# Reading a nanobody interface on a saposin B-type domain

The starting design is a 126-residue nanobody that sits against the helices of a saposin B-type domain-containing protein from Ovalentaria. All structures and outcomes here come from computation, and no affinity has been measured.

Target: FNPVCTLCMLFIKKLEALLPQNMTEDTIIKVMDEVCHLLPKSYKDQCDDFVEKYGAQIVEFLMSSAAPYTICSLLHLCLFEEKPAEGWSHVSYKQIWSFV

Starting design: DVQLVESGGGLVQAGGSLRLSCAASGFSFGISNMYWGRQAPGKGREWVSGIKVFRRKKAYASSVKGRFTISRDNAKNTLYLQMNNLKPEDTALYYCVKDKEPNSGFGFGDEDDYYWGQGTQVTVSS

Structure prediction before any mutation:
Amino acid sequence: FNPVCTLCMLFIKKLEALLPQNMTEDTIIKVMDEVCHLLPKSYKDQCDDFVEKYGAQIVEFLMSSAAPYTICSLLHLCLFEEKPAEGWSHVSYKQIWSFV
Amino acid sequence: DVQLVESGGGLVQAGGSLRLSCAASGFSFGISNMYWGRQAPGKGREWVSGIKVFRRKKAYASSVKGRFTISRDNAKNTLYLQMNNLKPEDTALYYCVKDKEPNSGFGFGDEDDYYWGQGTQVTVSS
Repeated sequence: FNPVCTLCMLFIKKLEALLPQNMTEDTIIKVMDEVCHLLPKSYKDQCDDFVEKYGAQIVEFLMSSAAPYTICSLLHLCLFEEKPAEGWSHVSYKQIWSFV
Repeated sequence: DVQLVESGGGLVQAGGSLRLSCAASGFSFGISNMYWGRQAPGKGREWVSGIKVFRRKKAYASSVKGRFTISRDNAKNTLYLQMNNLKPEDTALYYCVKDKEPNSGFGFGDEDDYYWGQGTQVTVSS
């Protein structure tokens, strides 16, 4: 995984854990403001830049009912087209999401 | 279409206060960074203040810091600039400004990267 993909998955996983069932644009924005504080301190500066760069798109995807585990792929930050090659275990995006 | 309509300008004595408003429409206001710019007579456009969506980060030009306060009301799609302790050098046409694409900086680079309102005149007499 590249560093931006890893940051995105950490961010979205923390965000998903905090989101209410009936979310509004304002409640998503408020929750997103807290996520960077919940990541390891080594990510804080990168997280601030990430939110300024991608935050509006993340809100739009969530308001359009995109599943949180798909967002990093929709942003083109994580490329998970995991089809089994001969002799390899099949690894789906959902399985990778579970490890982050 | 993006529409930015400023109001609240006028003539005021030095030391006085004004509150500018910007009614915004035609875009998702709540997820847009917003700014105030101004243009004094015979001068170029100047960045005055900005407010970001996330962490409600605010920034001000050094000439207005401590005197001006930017704020927003996302429920009303309205941007505000509270201007206190006004000085004659604050005389300008004040613009509500929106970026076309999100960015992480404050200040205006290329003016064509932004939507500008028509402006509201602020005149500060000595």

Numbering runs sequentially along each chain, without an antibody scheme. From CDR2, the binder's Phe54 lies across target Ile29, Met32, Val51, Gly55 and Val59, and the binder's Val53 also touches Ile29. Binder Arg55 forms a salt bridge with target Asp48 and a backbone hydrogen bond to Asp33. In CDR1, Ile31 rests on target Glu25, Ala56, Val59 and Glu60, while Ser104 of CDR3 meets target Glu52.

Every edit is in the binder. Each design is built on and compared with the template, meaning the best design so far.

## 1. I31L and R55K

I31L with R55K has the predicted binding advantage over the starting design. Leu31 keeps the isoleucine's contacts and adds target Ile29, perhaps because it branches farther from the backbone. Lys55 retains the bonds to target Asp33 and Asp48, though it comes near the like charge of Lys44. Binder Ser28 gains a hydrogen bond to target Glu25, and Phe54 reaches target Ala56. The credit cannot be divided, and both edits enter the template.

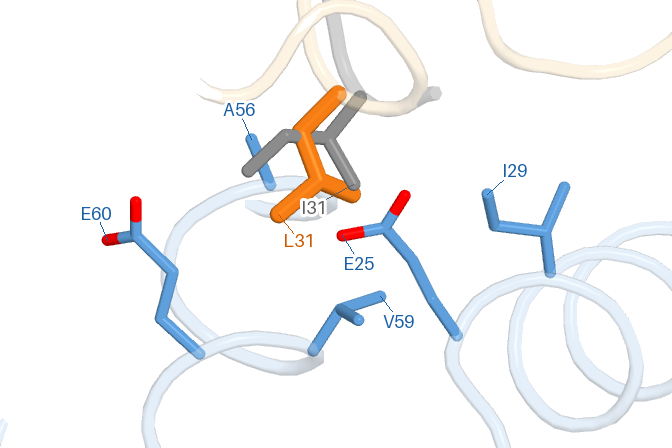
I31L beside target Glu25, Ile29, Ala56, Val59 and Glu60, with the old side chain gray, the new one orange and target residues blue. The close-ups each come from a single predicted structure, whose polar contacts are dashed; the text follows the consensus of the predictions, so the two can differ.

## 2. L31I and K58I

L31I with K58I comes out as roughly neutral for predicted affinity. Ile31 gives up target Glu25 and Ile29, Ser28 loses its hydrogen bond, and Phe54 leaves target Val59. A new salt bridge from binder Lys52 to target Glu52 may compensate. Neither residue at binder position 58 touches the target consistently. The template stays.

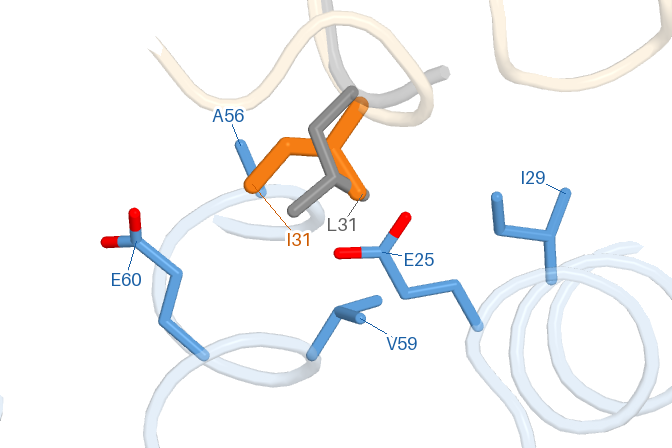
L31I with target Glu25, Ile29, Ala56, Val59 and Glu60.

## 3. L31I, F54D and S104G

The design carrying L31I, F54D and S104G behaves in the model as a severely compromised binder. It has no reliable placement, so there are no new contacts to read. I suspect F54D most, since it puts a carboxylate where an aromatic ring covered a hydrophobic patch, whereas Ser104 only grazed target Glu52. The edits are not separated, however, and none is kept.

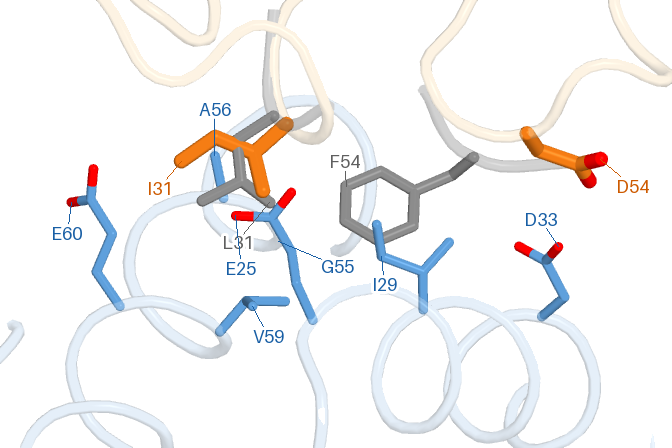
F54D and L31I laid onto the earlier design's pose, near target Ile29, Gly55, Ala56 and Val59.

## 4. L31I and S104F

With L31I and S104F, the predicted hold on the target is looser. Phe104 spreads over target Asp49, Glu52 and Lys53, far beyond the serine's reach, and the Lys52 salt bridge appears. But Ile31 again loses target Glu25 and Ile29, and Phe54 loses target Ala56 and Val59. Extra contact at the polar rim may not repay weaker hydrophobic packing. Both edits are dropped.

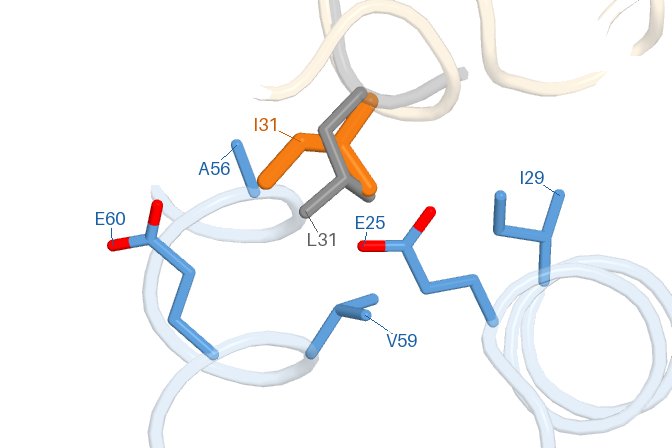
L31I among target Glu25, Ile29, Ala56, Val59 and Glu60.

## 5. G30S, F54G and S104G

Against G30S, F54G and S104G together, the template has a large advantage in predicted binding, and it stays. The design finds no convincing pose. Binder Gly30 only skimmed target Glu25 and Ile29, and Ser104 was similarly marginal. Stripping away the Phe54 ring is the likeliest cause, as glycine has nothing to cover the patch with.

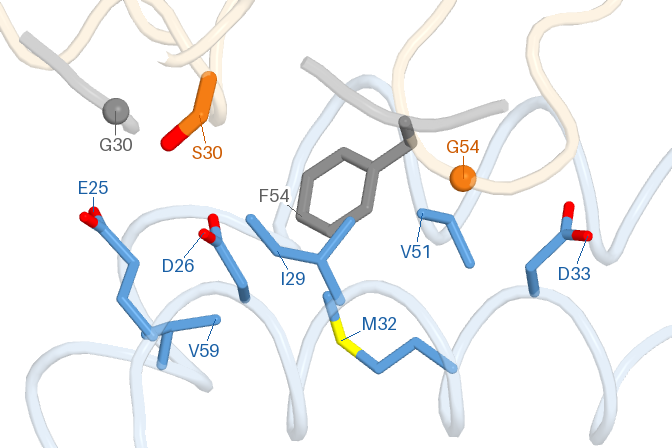
F54G and G30S with target Glu25, Ile29, Met32, Val51 and Val59.

## 6. L31T

L31T is predicted to reduce affinity. Thr31 still touches target Glu25, Ala56 and Val59, but loses Ile29 and Glu60, and the design falls behind despite gaining the Lys52 salt bridge. This edit stands alone, so it suggests that a short, partly polar side chain fills the site less well. Leucine remains.

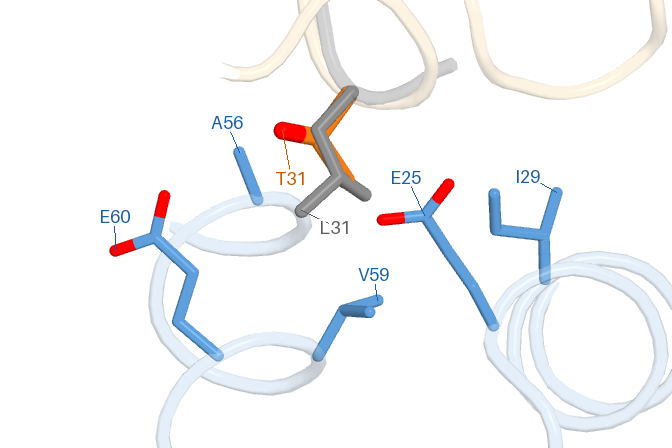
L31T facing target Glu25, Ile29, Ala56, Val59 and Glu60.

## 7. L31I and F54L

The L31I and F54L design is modelled as a much poorer binder. No dependable pose emerges, and the template is unchanged. Ile31 was compatible with a pose in earlier designs, which points toward F54L. Leucine is hydrophobic, but may lack the broad, flat face needed to span target Ile29 and Met32 on one side and Val51 through Val59 on the other.

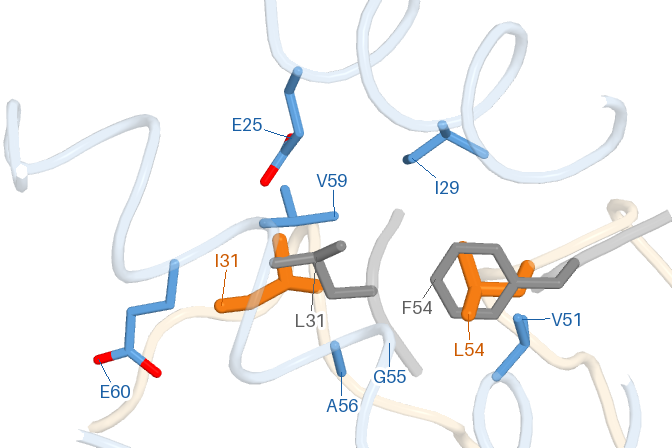
F54L and L31I beside target Ile29, Val51, Gly55, Ala56 and Val59.

## 8. F106W

F106W tightens the binder's predicted hold. Neither phenylalanine nor tryptophan at this CDR3 position makes lasting contact with the target, so the contacts do not explain the gain. An effect on the loop's shape is conceivable. Trp106 joins the template.

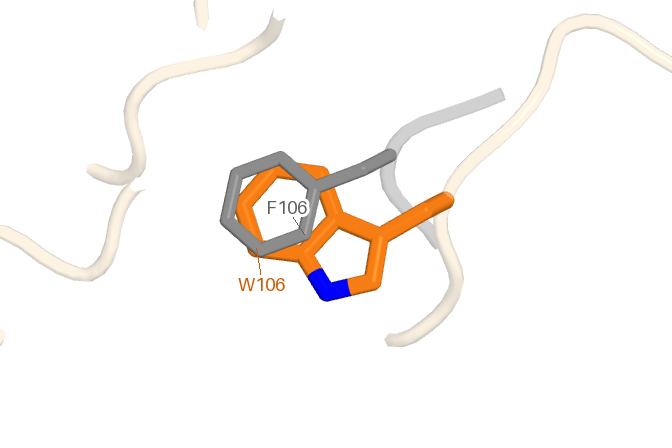
F106W, with no target residue close enough to be drawn.

## 9. L31Q and K55R

Set L31Q and K55R against the template, and predicted binding favors the template by a wide margin. The design cannot be placed with confidence. Arg55 already bonded to target Asp33 and Asp48 in the starting design, so Gln31 is the stronger suspect: its amide would be a poor partner for target Ile29, Ala56 and Val59. Neither edit is kept.

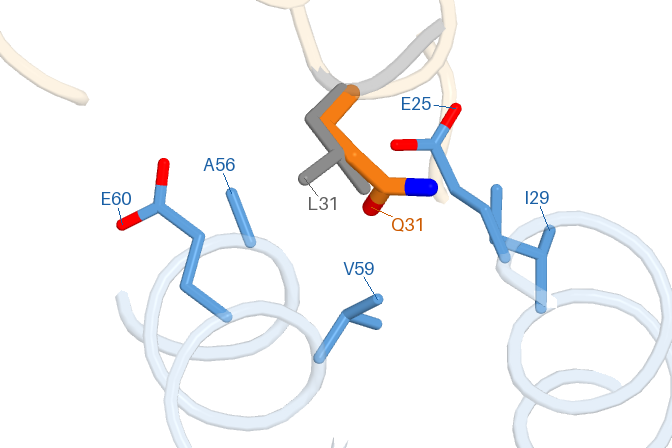
L31Q laid onto the earlier design's pose, with target Glu25, Ile29, Ala56, Val59 and Glu60.

## 10. V53E

V53E sharply reduces predicted affinity. Binder Val53 rested only on target Ile29, yet this one edit leaves no credible pose. Glutamate probably suffers from having its charge pressed against a hydrophobic residue, on a face that is already acidic. Valine stays.

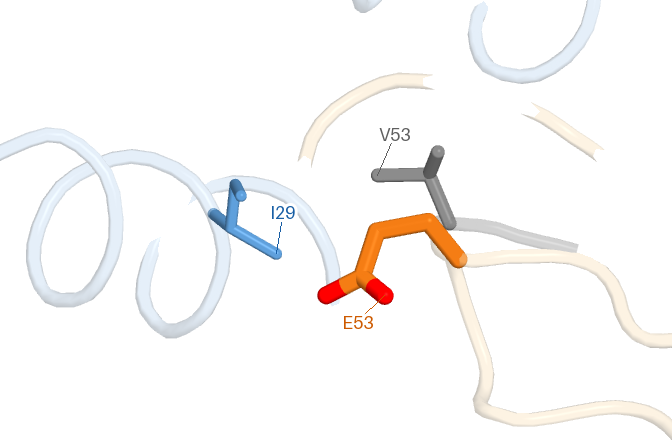
V53E next to target Ile29.

## 11. S28N and S104L

The design with S28N and S104L acts as an improved binder in the prediction. Asn28 preserves the hydrogen bond to target Glu25. Ser104, which in this template hydrogen-bonds to target Asp49 and touches Glu52, gives way to a leucine that packs on both, plausibly against their carbon stems. Either edit could be responsible, and both are carried forward.

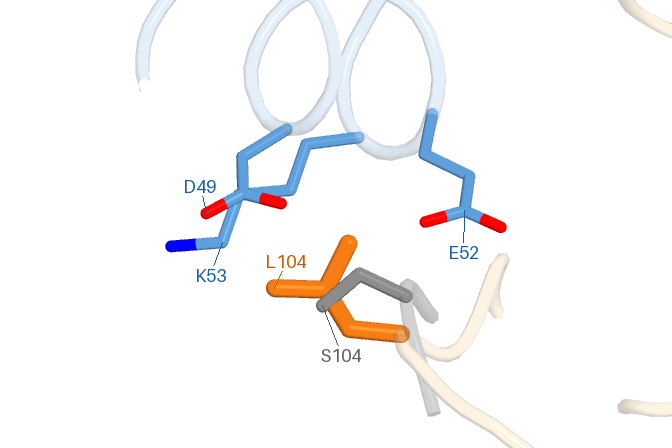
S104L with target Asp49, Glu52 and Lys53.

## 12. G30P, L31I and V53E

G30P, L31I and V53E together leave the modelled hold far looser. The pose is again unresolved, and the template stands. Proline would restrict the CDR1 backbone where glycine was flexible, but V53E had a similar outcome by itself, so we learn little about the other edits.

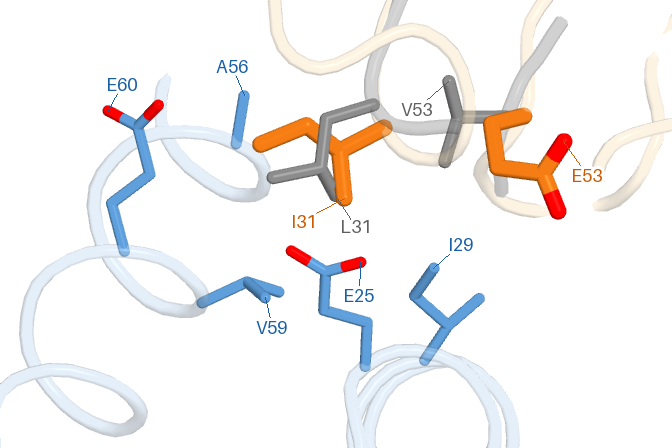
L31I and V53E near target Glu25, Ile29, Ala56, Val59 and Glu60.

## 13. K55W, K58I and N103G

K55W, K58I and N103G take the advantage over the template in predicted binding. Trp55 gives up the salt bridge to target Asp48, but also removes the like-charge approach to Lys44. It keeps its backbone hydrogen bond to target Asp33, adds another to that residue's backbone, and packs on Asp33, Asp48, Val51 and Glu52.

Binder position 58 stays clear of the target, position 103 still only brushes target Glu52, and Leu31 loses target Ala56. The broad indole ring is the natural explanation, though it is not tested alone. All three edits enter the template.

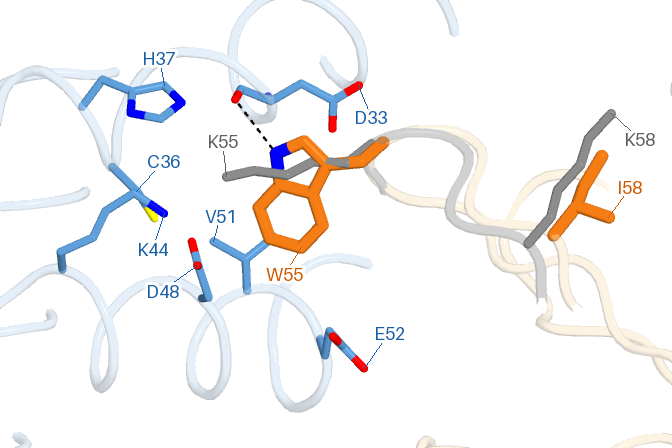
K55W and K58I, with target Asp33, Lys44, Asp48, Val51 and Glu52.

## 14. G103R

G103R is about neutral for computed affinity. One might expect arginine to pair with target Glu52, but it merely grazes that residue, as glycine did, while Trp55 loses its own contact there. Opposite charge seems to offer little without the geometry for a salt bridge. Gly103 stays.

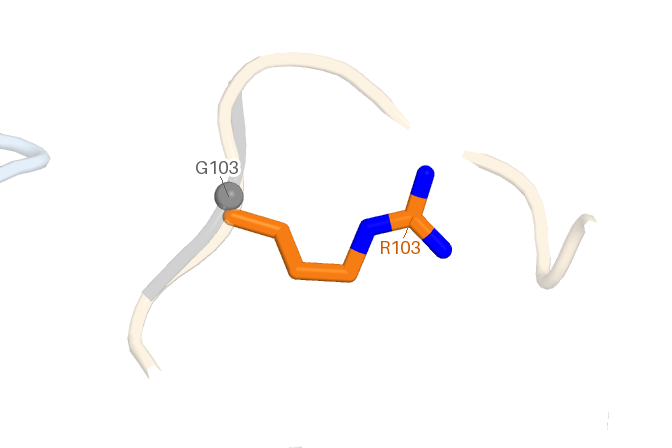
G103R, with no target residue near enough to be drawn.

## 15. W55H, P102E and G105Y

With W55H, P102E and G105Y, the design is predicted to be a badly compromised binder. His55 keeps its backbone hydrogen bond and still touches target Asp48, Val51 and Glu52, but loses the packing on Asp33 and the bond to its backbone. Glu102, like the proline, skims target Glu52 and Lys53, while Tyr105 loses glycine's faint contact with Glu52. Binder Lys57 gains contact there. The smaller ring and added negative charge could both contribute, and no edit is retained.

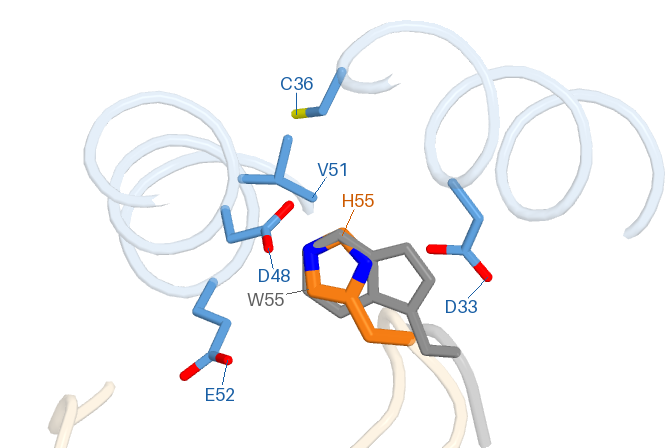
W55H among target Asp33, Cys36, Asp48, Val51 and Glu52.

## 16. P102Q

P102Q loosens the predicted hold. Gln102 packs on target Lys53 and Ala56, where proline made only glancing contact with Glu52 and Lys53, but Leu104 comes off target Asp49 and Glu52. Proline's rigidity may help position the loop, so that a local gain costs a neighbor its contacts. Pro102 remains.

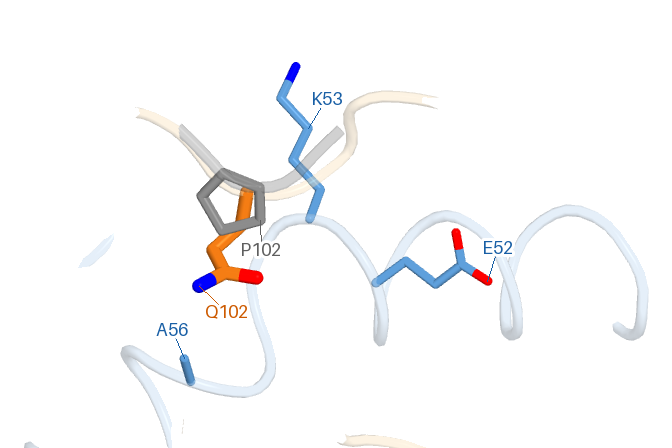
P102Q with target Glu52, Lys53 and Ala56.

## 17. F54L and R56Y

Between the template and the design with F54L and R56Y, predicted binding strongly favors the template, which stays. No trustworthy pose is found. Binder Arg56 made only slight contact with target Asp26, though its charge may have helped. This repeats the earlier F54L result with a different companion edit, strengthening the case for the aromatic ring.

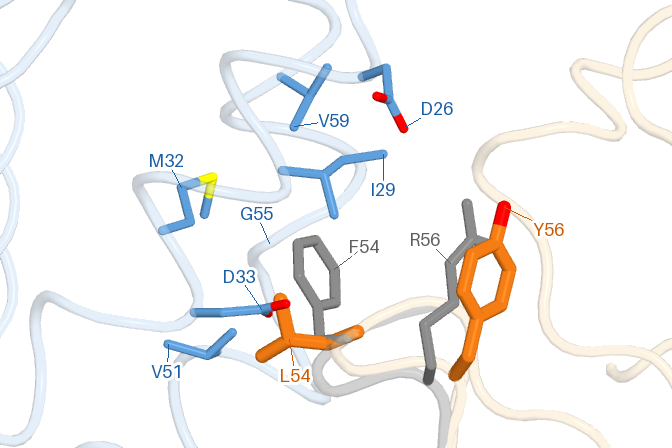
F54L and R56Y laid onto the earlier design's pose, near target Asp26, Ile29, Met32, Val51 and Val59.

## 18. N28K and L31M

N28K with L31M is predicted to lower affinity greatly. Lys28 loses the hydrogen bond to target Glu25 and hardly touches it, despite the complementary charge. Met31 keeps target Glu25, Ile29 and Val59, and trades Glu60 for Ala56. The lost bond and methionine's flexibility may both matter, though these modest shifts do not fully explain so large a drop. Neither edit is kept.

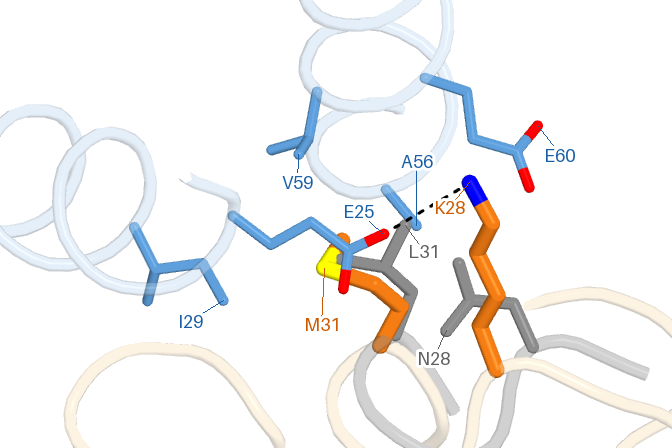
L31M and N28K beside target Glu25, Ile29, Ala56, Val59 and Glu60.

## What this target wants from a binder

Design 13 is the best overall. It carries S28N, I31L, R55W, K58I, N103G, S104L and F106W relative to the start, and is predicted to bind far better, with a confidently modelled interface.

Final design: DVQLVESGGGLVQAGGSLRLSCAASGFNFGLSNMYWGRQAPGKGREWVSGIKVFWRKIAYASSVKGRFTISRDNAKNTLYLQMNNLKPEDTALYYCVKDKEPGLGWGFGDEDDYYWGQGTQVTVSS

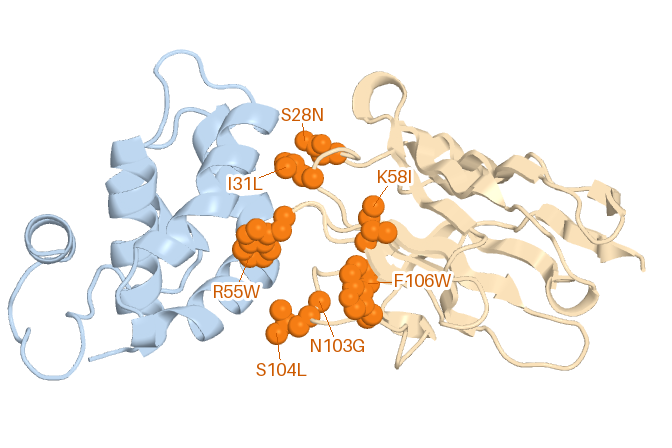
The whole final complex, with the target pale blue, the binder pale orange and the side chains that differ from the start as orange spheres.

The predictions favor a hydrophobic center built on binder Phe54, covering target Ile29, Met32, Val51, Gly55 and Ala56. Every design that replaces this ring loses its pose, although each also carries other edits. Beside it, they favor nonpolar Val53 against target Ile29, and Leu31 reaching target Ile29 and Val59. At binder position 55, the best design uses tryptophan to combine broad packing with hydrogen bonds to target Asp33.

Around the acidic rim, the favored arrangement has binder Asn28 hydrogen-bonding to target Glu25, binder Lys52 and Lys57 forming salt bridges with target Glu52, and Leu104 lying on target Asp49 and Glu52. In CDR3, Pro102 and Trp106 are preferred despite little or no direct contact.

The predictions argue against negative charge at binder positions 53 and 54, a smaller side chain at 54, and polar residues at 31. They also give no reason to add positive charge unless it can reach a partner, or to buy a contact at the rim by giving up packing elsewhere.